# Mutating a nanobody against a Pseudomonas DUF3077 domain-containing protein

Target, the DUF3077 protein: MSKNIAHPGGPQYGSGRRNDSPNGIKLPSDFLTNAWNREIDNIGRNLSIPMIQQHVARATGFAWGLRAADLVNEDMHKAMGEAIGLAEQAALVRFERGSDERD

Starting nanobody, numbered sequentially: QVQLQESGGGLVQPGGSLRLSCAASGSTISGNNAGWYRQVPGKERELVATISSSGVTLFADSARGRFTISRGNAKNTVYLQMNNLKPEDTAVYYCWSYNVRLRSPNTWGQGTQVTVSS

The predicted pose of the binder on its target:
Amino acid sequence: MSKNIAHPGGPQYGSGRRNDSPNGIKLPSDFLTNAWNREIDNIGRNLSIPMIQQHVARATGFAWGLRAADLVNEDMHKAMGEAIGLAEQAALVRFERGSDERD
Amino acid sequence: QVQLQESGGGLVQPGGSLRLSCAASGSTISGNNAGWYRQVPGKERELVATISSSGVTLFADSARGRFTISRGNAKNTVYLQMNNLKPEDTAVYYCWSYNVRLRSPNTWGQGTQVTVSS
């Protein structure tokens, strides 16, 4: 019985058990969609700002690679960029001194 | 500058549903990223759900499959529909928004209490 090496329960962003796309992005194959969801999840797993930025850059390169290969159109590429931005914003909340407008 | 006011919180039994509303004033939020965080006393705020200005969404694992986020742009409002609520969903829920174009700091609401208890 082959073992599914998914990260069960993953970080609080971007993953799903039924191959649902939690960010509304479906790519041309299940393999690509799962890889994309892992890229999004990895942004949220990082404990430091440099590592968040590194994974943002990695996800951005993933999305651009698909666009350059014409595997996604411009609208999908834009949506992927927006999902990366949402994941980055969410990952950075705990580090922002100015995220609380009550100051 | 946008101001956010949450509503719709309350006491609900396990398995129940609530709909939270985040009404914005001072400016429109249709061009902003917006969403919901929650906080249990003694813990950091954690993501629940966010939605981009174009409708791209992101959910925490704890919310996926049970919660839905949507916009009512005509009412300048963001909604969080919470179904199949569990005791661990008990928290103060905060609306937030981010103006992507201006890249201004996040704006937070005052919070609304959700309590899931028998």

Every structure and change in binding here is computed, not measured.

## Leucine in place of Phe59, arginine in place of Tyr98, tyrosine in place of Asn106

Q: How does this CDR2 and CDR3 mutant compare with its parent, the starting nanobody?

A: It ranks lower. Tyr106 lies against target Gln89, Val93 and Glu96, and Leu59 meets target Pro22. However, Asn106's hydrogen bond to Glu96 disappears, and Arg98 hardly reaches Gln89, where tyrosine rested.

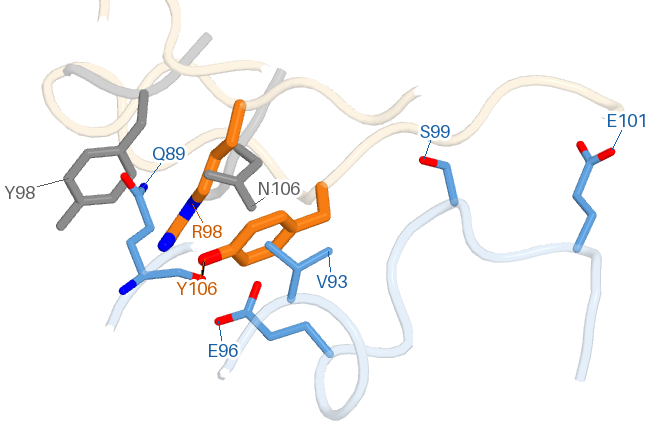
Tyrosine in place of Asn106 and arginine in place of Tyr98 (old gray, new orange), with target Gln89, Val93 and Glu96 (blue). The close-ups each come from a single predicted structure, whose polar contacts are dashed; the text goes by what most predictions agree on, which may be fewer bonds.

## Serine in place of Asn33, leucine in place of Ile51, glycine in place of Pro105

Q: What follows from one mutation in each CDR?

A: The mutant ranks higher and becomes the parent. Ser33 gives up a hydrogen bond to target Gln89, but the nanobody shifts, bringing its Glu44 against target Arg94 and bonding its Phe59 backbone to target Pro22's. No single mutation can be credited.

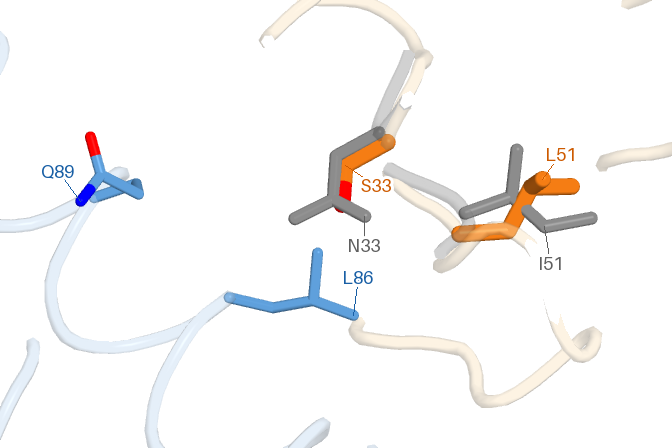
Serine in place of Asn33 and leucine in place of Ile51, with target Leu86 and Gln89.

## Threonine in place of Ser54, serine in place of Asn106

Q: How do these polar exchanges fare?

A: They are strongly disfavored by the calculation. The parent's Ser54 and Asn106 hydrogen-bond to target Glu82 and Glu96, respectively. The mutant cannot be placed reliably, so contacts offer no explanation.

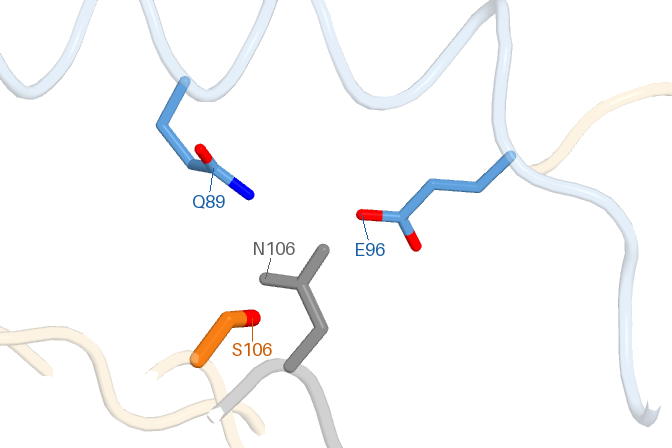
Serine in place of Asn106, with target Gln89 and Glu96.

## Phenylalanine in place of Leu58, leucine in place of Tyr98

Q: What if CDR2 gains a ring and CDR3 gives one up?

A: The result is a much poorer predicted binder, with no dependable model of the complex. Phenylalanine may fit badly where Leu58 met target Leu86 and Ala87, though losing Tyr98 could also matter.

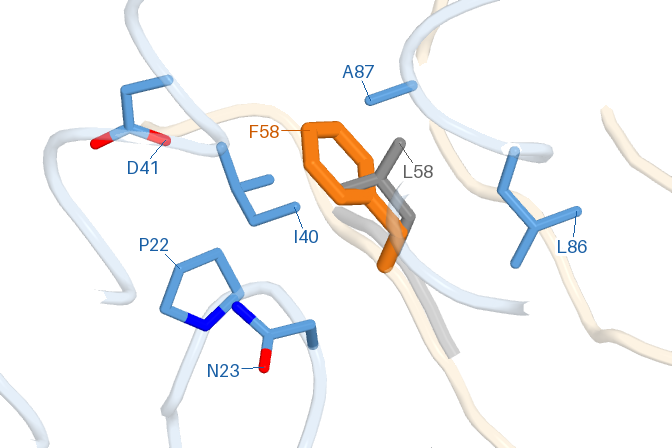
Phenylalanine in place of Leu58, overlaid on the parent's pose, with target Leu86 and Ala87.

## Tryptophan in place of Ser33, phenylalanine in place of Leu58

Q: What do aromatic residues in CDR1 and CDR2 do?

A: The mutant ranks far lower, and its placement is uncertain. Both positions lie near target Leu86 in the parent, so two rings might crowd that helix.

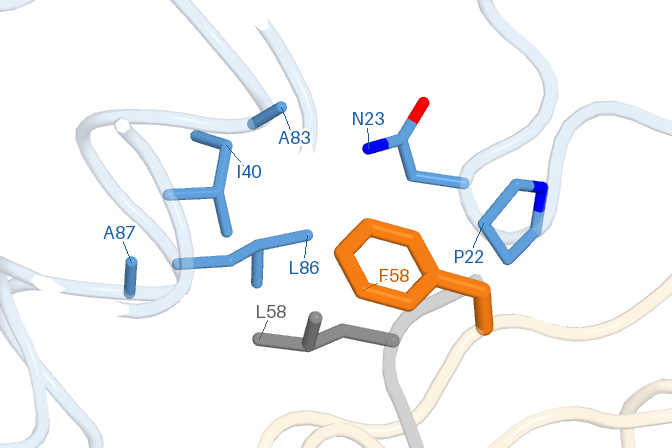
Phenylalanine in place of Leu58, with target Ala83, Leu86 and Ala87.

## Asparagine in place of Ser33, glutamate in place of Gly105

Q: What happens when CDR1 regains asparagine and CDR3 takes a charge?

A: This mutant comes out ahead in the prediction and is the new parent. Asn33 again rests on target Leu86, its amide hydrogen-bonding to target Gln89. Glu105 has no consistent partner, making asparagine the likelier, though unproven, contributor.

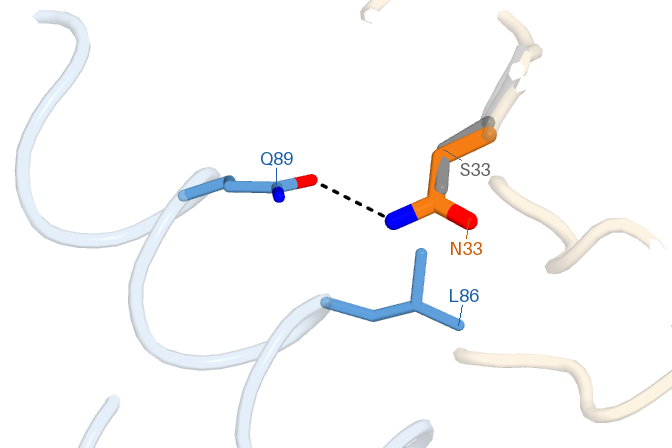
Asparagine in place of Ser33, with target Leu86 and Gln89.

## Tryptophan in place of Val56, glutamine in place of Tyr98

Q: How does moving bulk from CDR3 to CDR2 fare?

A: It ranks far lower. Val56 nestled among target Ala79, Glu82 and Ala83, whereas tryptophan keeps only Ala79 and reaches target Ile25. The nanobody shifts, its Gln98 merely grazes target Gln89, and its Asn33 and Asn106 lose their hydrogen bonds.

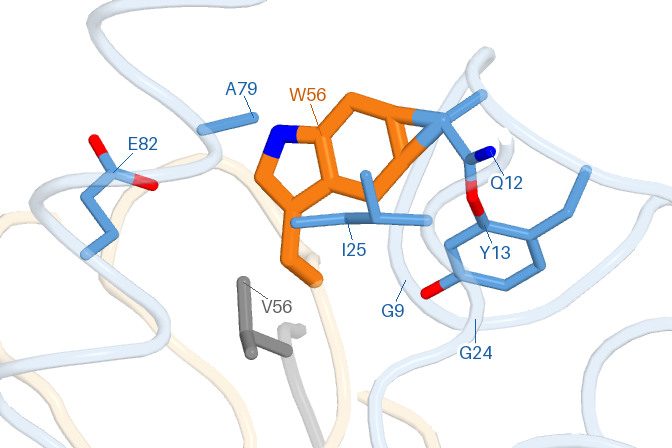
Tryptophan in place of Val56, with target Ile25, Ala79 and Glu82.

## Tyrosine in place of Leu58, valine in place of Phe59

Q: What comes of mutating these CDR2 neighbors?

A: Predicted binding is much poorer. Tyr58 leaves target Leu86 and Ala87 for target Ile40 and Asp41, and framework contacts along the helix are lost. A new hydrogen bond to Asp41 apparently cannot compensate.

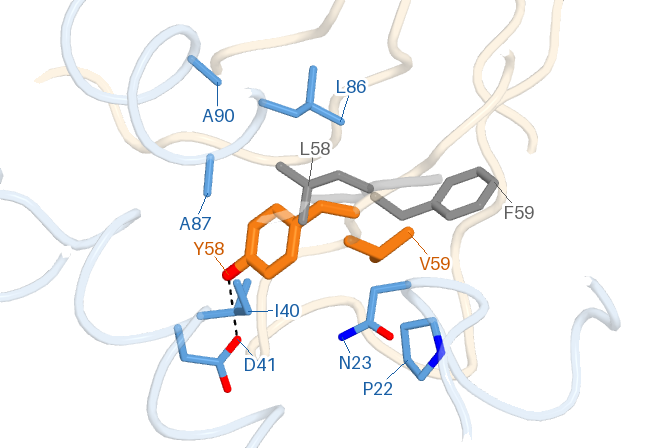
Tyrosine in place of Leu58 and valine in place of Phe59, with target Ile40, Asp41 and Leu86.

## Tyrosine in place of Asn32, isoleucine in place of Leu51, serine in place of Glu105

Q: Where does this mutant of all three CDRs rank?

A: It is about level with the parent, which is retained. Nanobody positions 32 and 105 make no lasting target contact, and either side chain at 51 only brushes target Leu86, which may explain the tolerance.

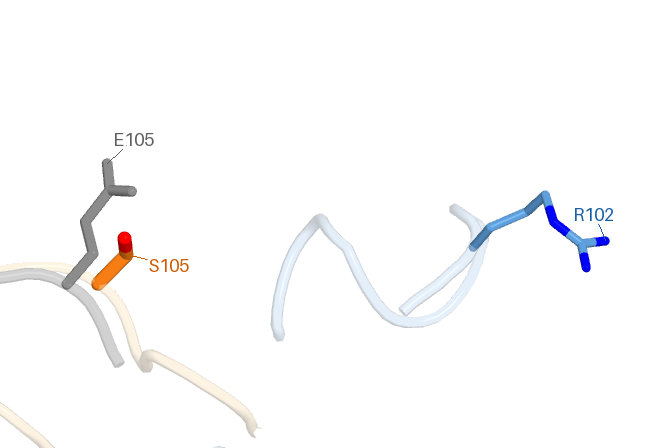
Serine in place of Glu105, with target Arg102.

## Serine in place of Thr28, isoleucine in place of Leu51, serine in place of Asn106

Q: Do these mutations move the prediction?

A: Hardly, and the parent stays. Ser106 preserves the hydrogen bond to target Glu96, while the other two positions have little or no target contact. This casts suspicion on Thr54 in the earlier Ser106 mutant, although that had a different parent.

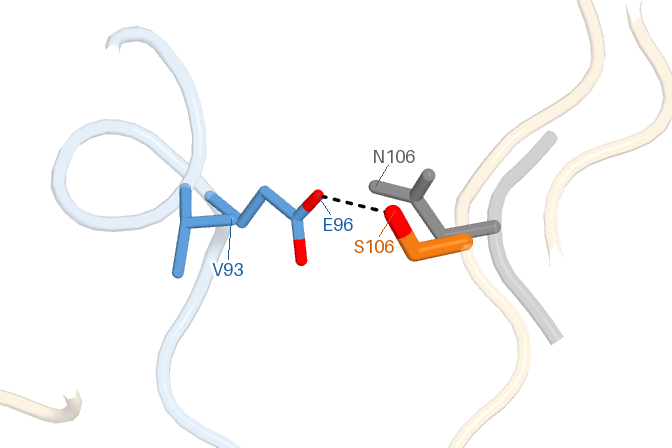
Serine in place of Asn106, with target Val93 and Glu96.

## Tyrosine in place of Thr57, glutamine in place of Tyr98

Q: What if a tyrosine enters CDR2 as another leaves CDR3?

A: The ranking is essentially unchanged, so the parent remains. Tyr57 spreads over target Pro8, Gly14 and the Pro22 to Gly24 loop. Gln98 gains a hydrogen bond to target Gln89 as nanobody Asn33 loses its own, so gains and losses may cancel.

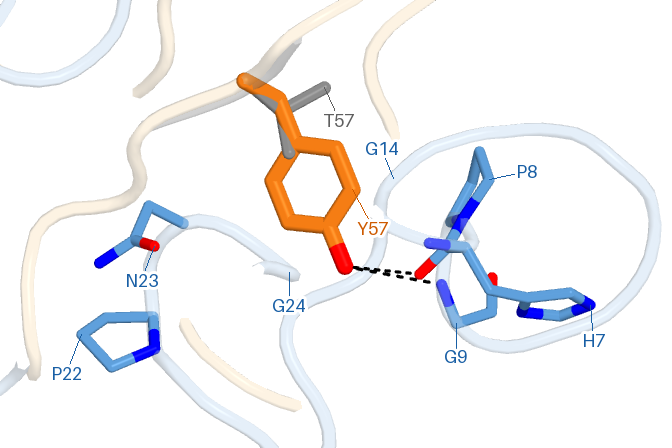
Tyrosine in place of Thr57, with the parent overlaid on the mutant's pose, near target Pro22, Asn23 and Gly24.

## Tryptophan in place of Val56, histidine in place of Tyr98, tyrosine in place of Asn106

Q: How are these rings in CDR2 and CDR3 received?

A: The calculation heavily disfavors them and finds no trustworthy arrangement. All three original residues touched the target helix between Ala79 and Glu96, so the cause cannot be singled out.

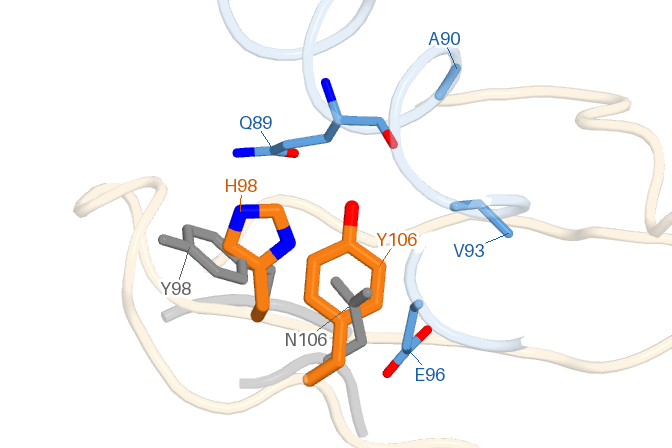
Tyrosine in place of Asn106 and histidine in place of Tyr98, overlaid on the parent's pose, with target Gln89 and Glu96.

## Leucine in place of Val56, histidine in place of Asn106

Q: What does modest enlargement in CDR2 and CDR3 do?

A: The mutant falls far behind in the prediction. Leu56 keeps valine's partners and adds target Ile25, and His106 still hydrogen-bonds to target Glu96, though with less packing. These contacts do not explain so large a drop.

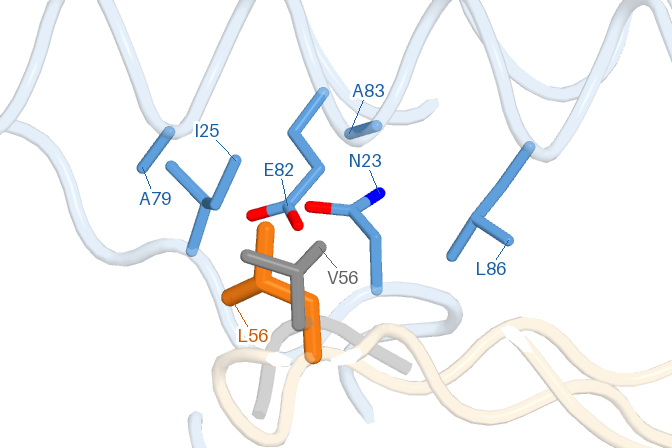
Leucine in place of Val56, with target Ile25, Ala79, Glu82 and Ala83.

## Arginine in place of Val56, isoleucine in place of Leu58, lysine in place of Tyr98

Q: How do two positive charges and a leucine isomer fare?

A: They rank far lower, with no reliable binding geometry. Although target Glu82 is acidic, a long, charged arginine may suit the neighboring alanines poorly.

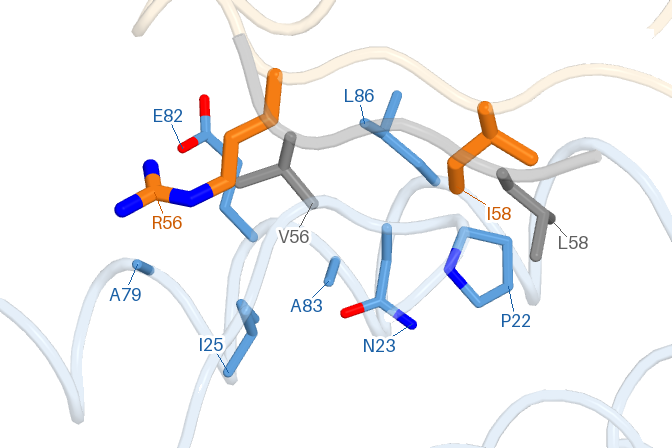
Arginine in place of Val56 and isoleucine in place of Leu58, with target Ala79, Glu82 and Leu86.

## Tyrosine in place of Val56, isoleucine in place of Leu58

Q: What is the effect of this CDR2 pair?

A: It makes a much poorer predicted binder. Ile58 retains target Leu86 and Ala87, but Tyr56 trades target Ala79 and Glu82 for the Gly24 and Ile25 loop. The nanobody shifts and sheds framework contacts, perhaps pushed by the ring.

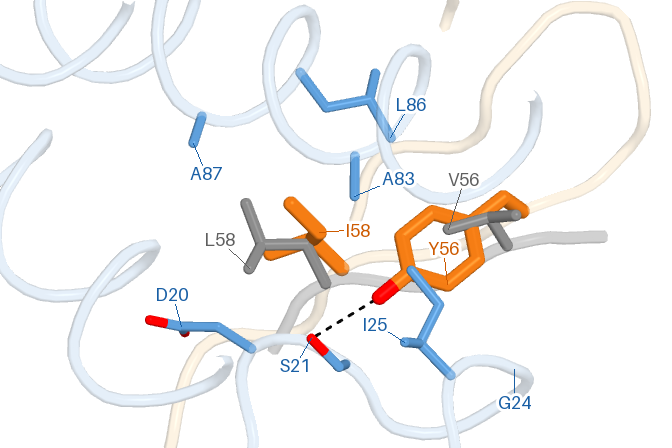
Tyrosine in place of Val56 and isoleucine in place of Leu58, with target Gly24, Ile25 and Leu86.

## Aspartate in place of Ser52, phenylalanine in place of Tyr98

Q: What if CDR2 gains an acid and CDR3 drops a hydroxyl?

A: The mutant ranks far below the parent and cannot be positioned with confidence. Nanobody Ser52 hydrogen-bonded to target Glu82, which aspartate would probably repel, though the two mutations are not separated.

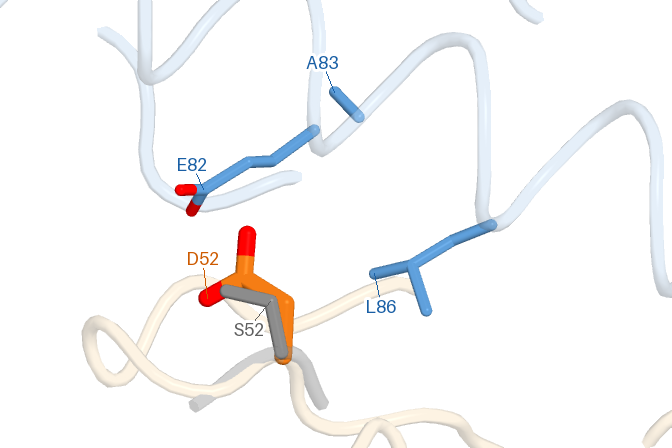
Aspartate in place of Ser52, overlaid on the parent's pose, with target Glu82.

## What this target wants from a binder

The best design overall: QVQLQESGGGLVQPGGSLRLSCAASGSTISGNNAGWYRQVPGKERELVATLSSSGVTLFADSARGRFTISRGNAKNTVYLQMNNLKPEDTAVYYCWSYNVRLRSENTWGQGTQVTVSS

It carries leucine in place of Ile51 and glutamate in place of Pro105, and ranks far above the start, with a confidently predicted interface. Neither residue's contacts explain the gain. Because a mutant with Ile51 and Ser105 ranks similarly, removing the rigid proline may be what counts.

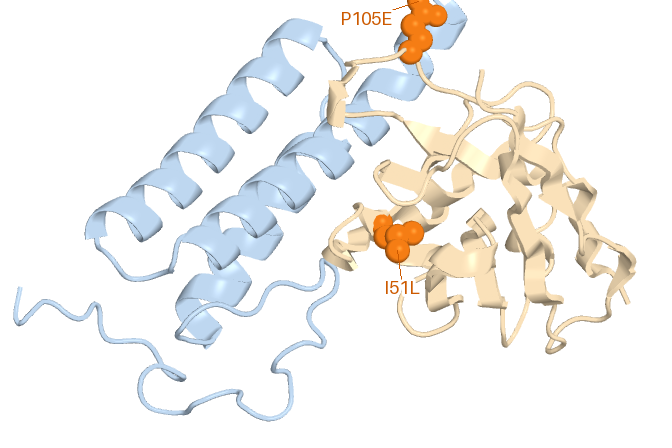
The final complex, target pale blue and nanobody pale orange, with nanobody Leu51 and Glu105 as orange spheres.

The predictions favor a binder that follows the target helix from Ala79 to Glu96. Compact, nonpolar Val56 and Leu58 cover the target's Ala79, Ala83, Leu86 and Ala87. Small hydrogen-bond donors serve its polar groups: Ser52 and Ser54 for target Glu82, Asn33 for target Gln89, and asparagine or serine at 106 for target Glu96. The binder's Trp96 and Tyr98 lean on Gln89, with glutamine at 98 tolerated alongside Tyr57. Framework Tyr37, Leu47 and Trp108 cover target Ala90 and Val93, while Glu44 forms a salt bridge with target Arg94.

The calculation disfavors every mutant with a larger residue at 56, a replacement for Leu58, a ring at 106 or an acid at 52, although each was tested only alongside other mutations.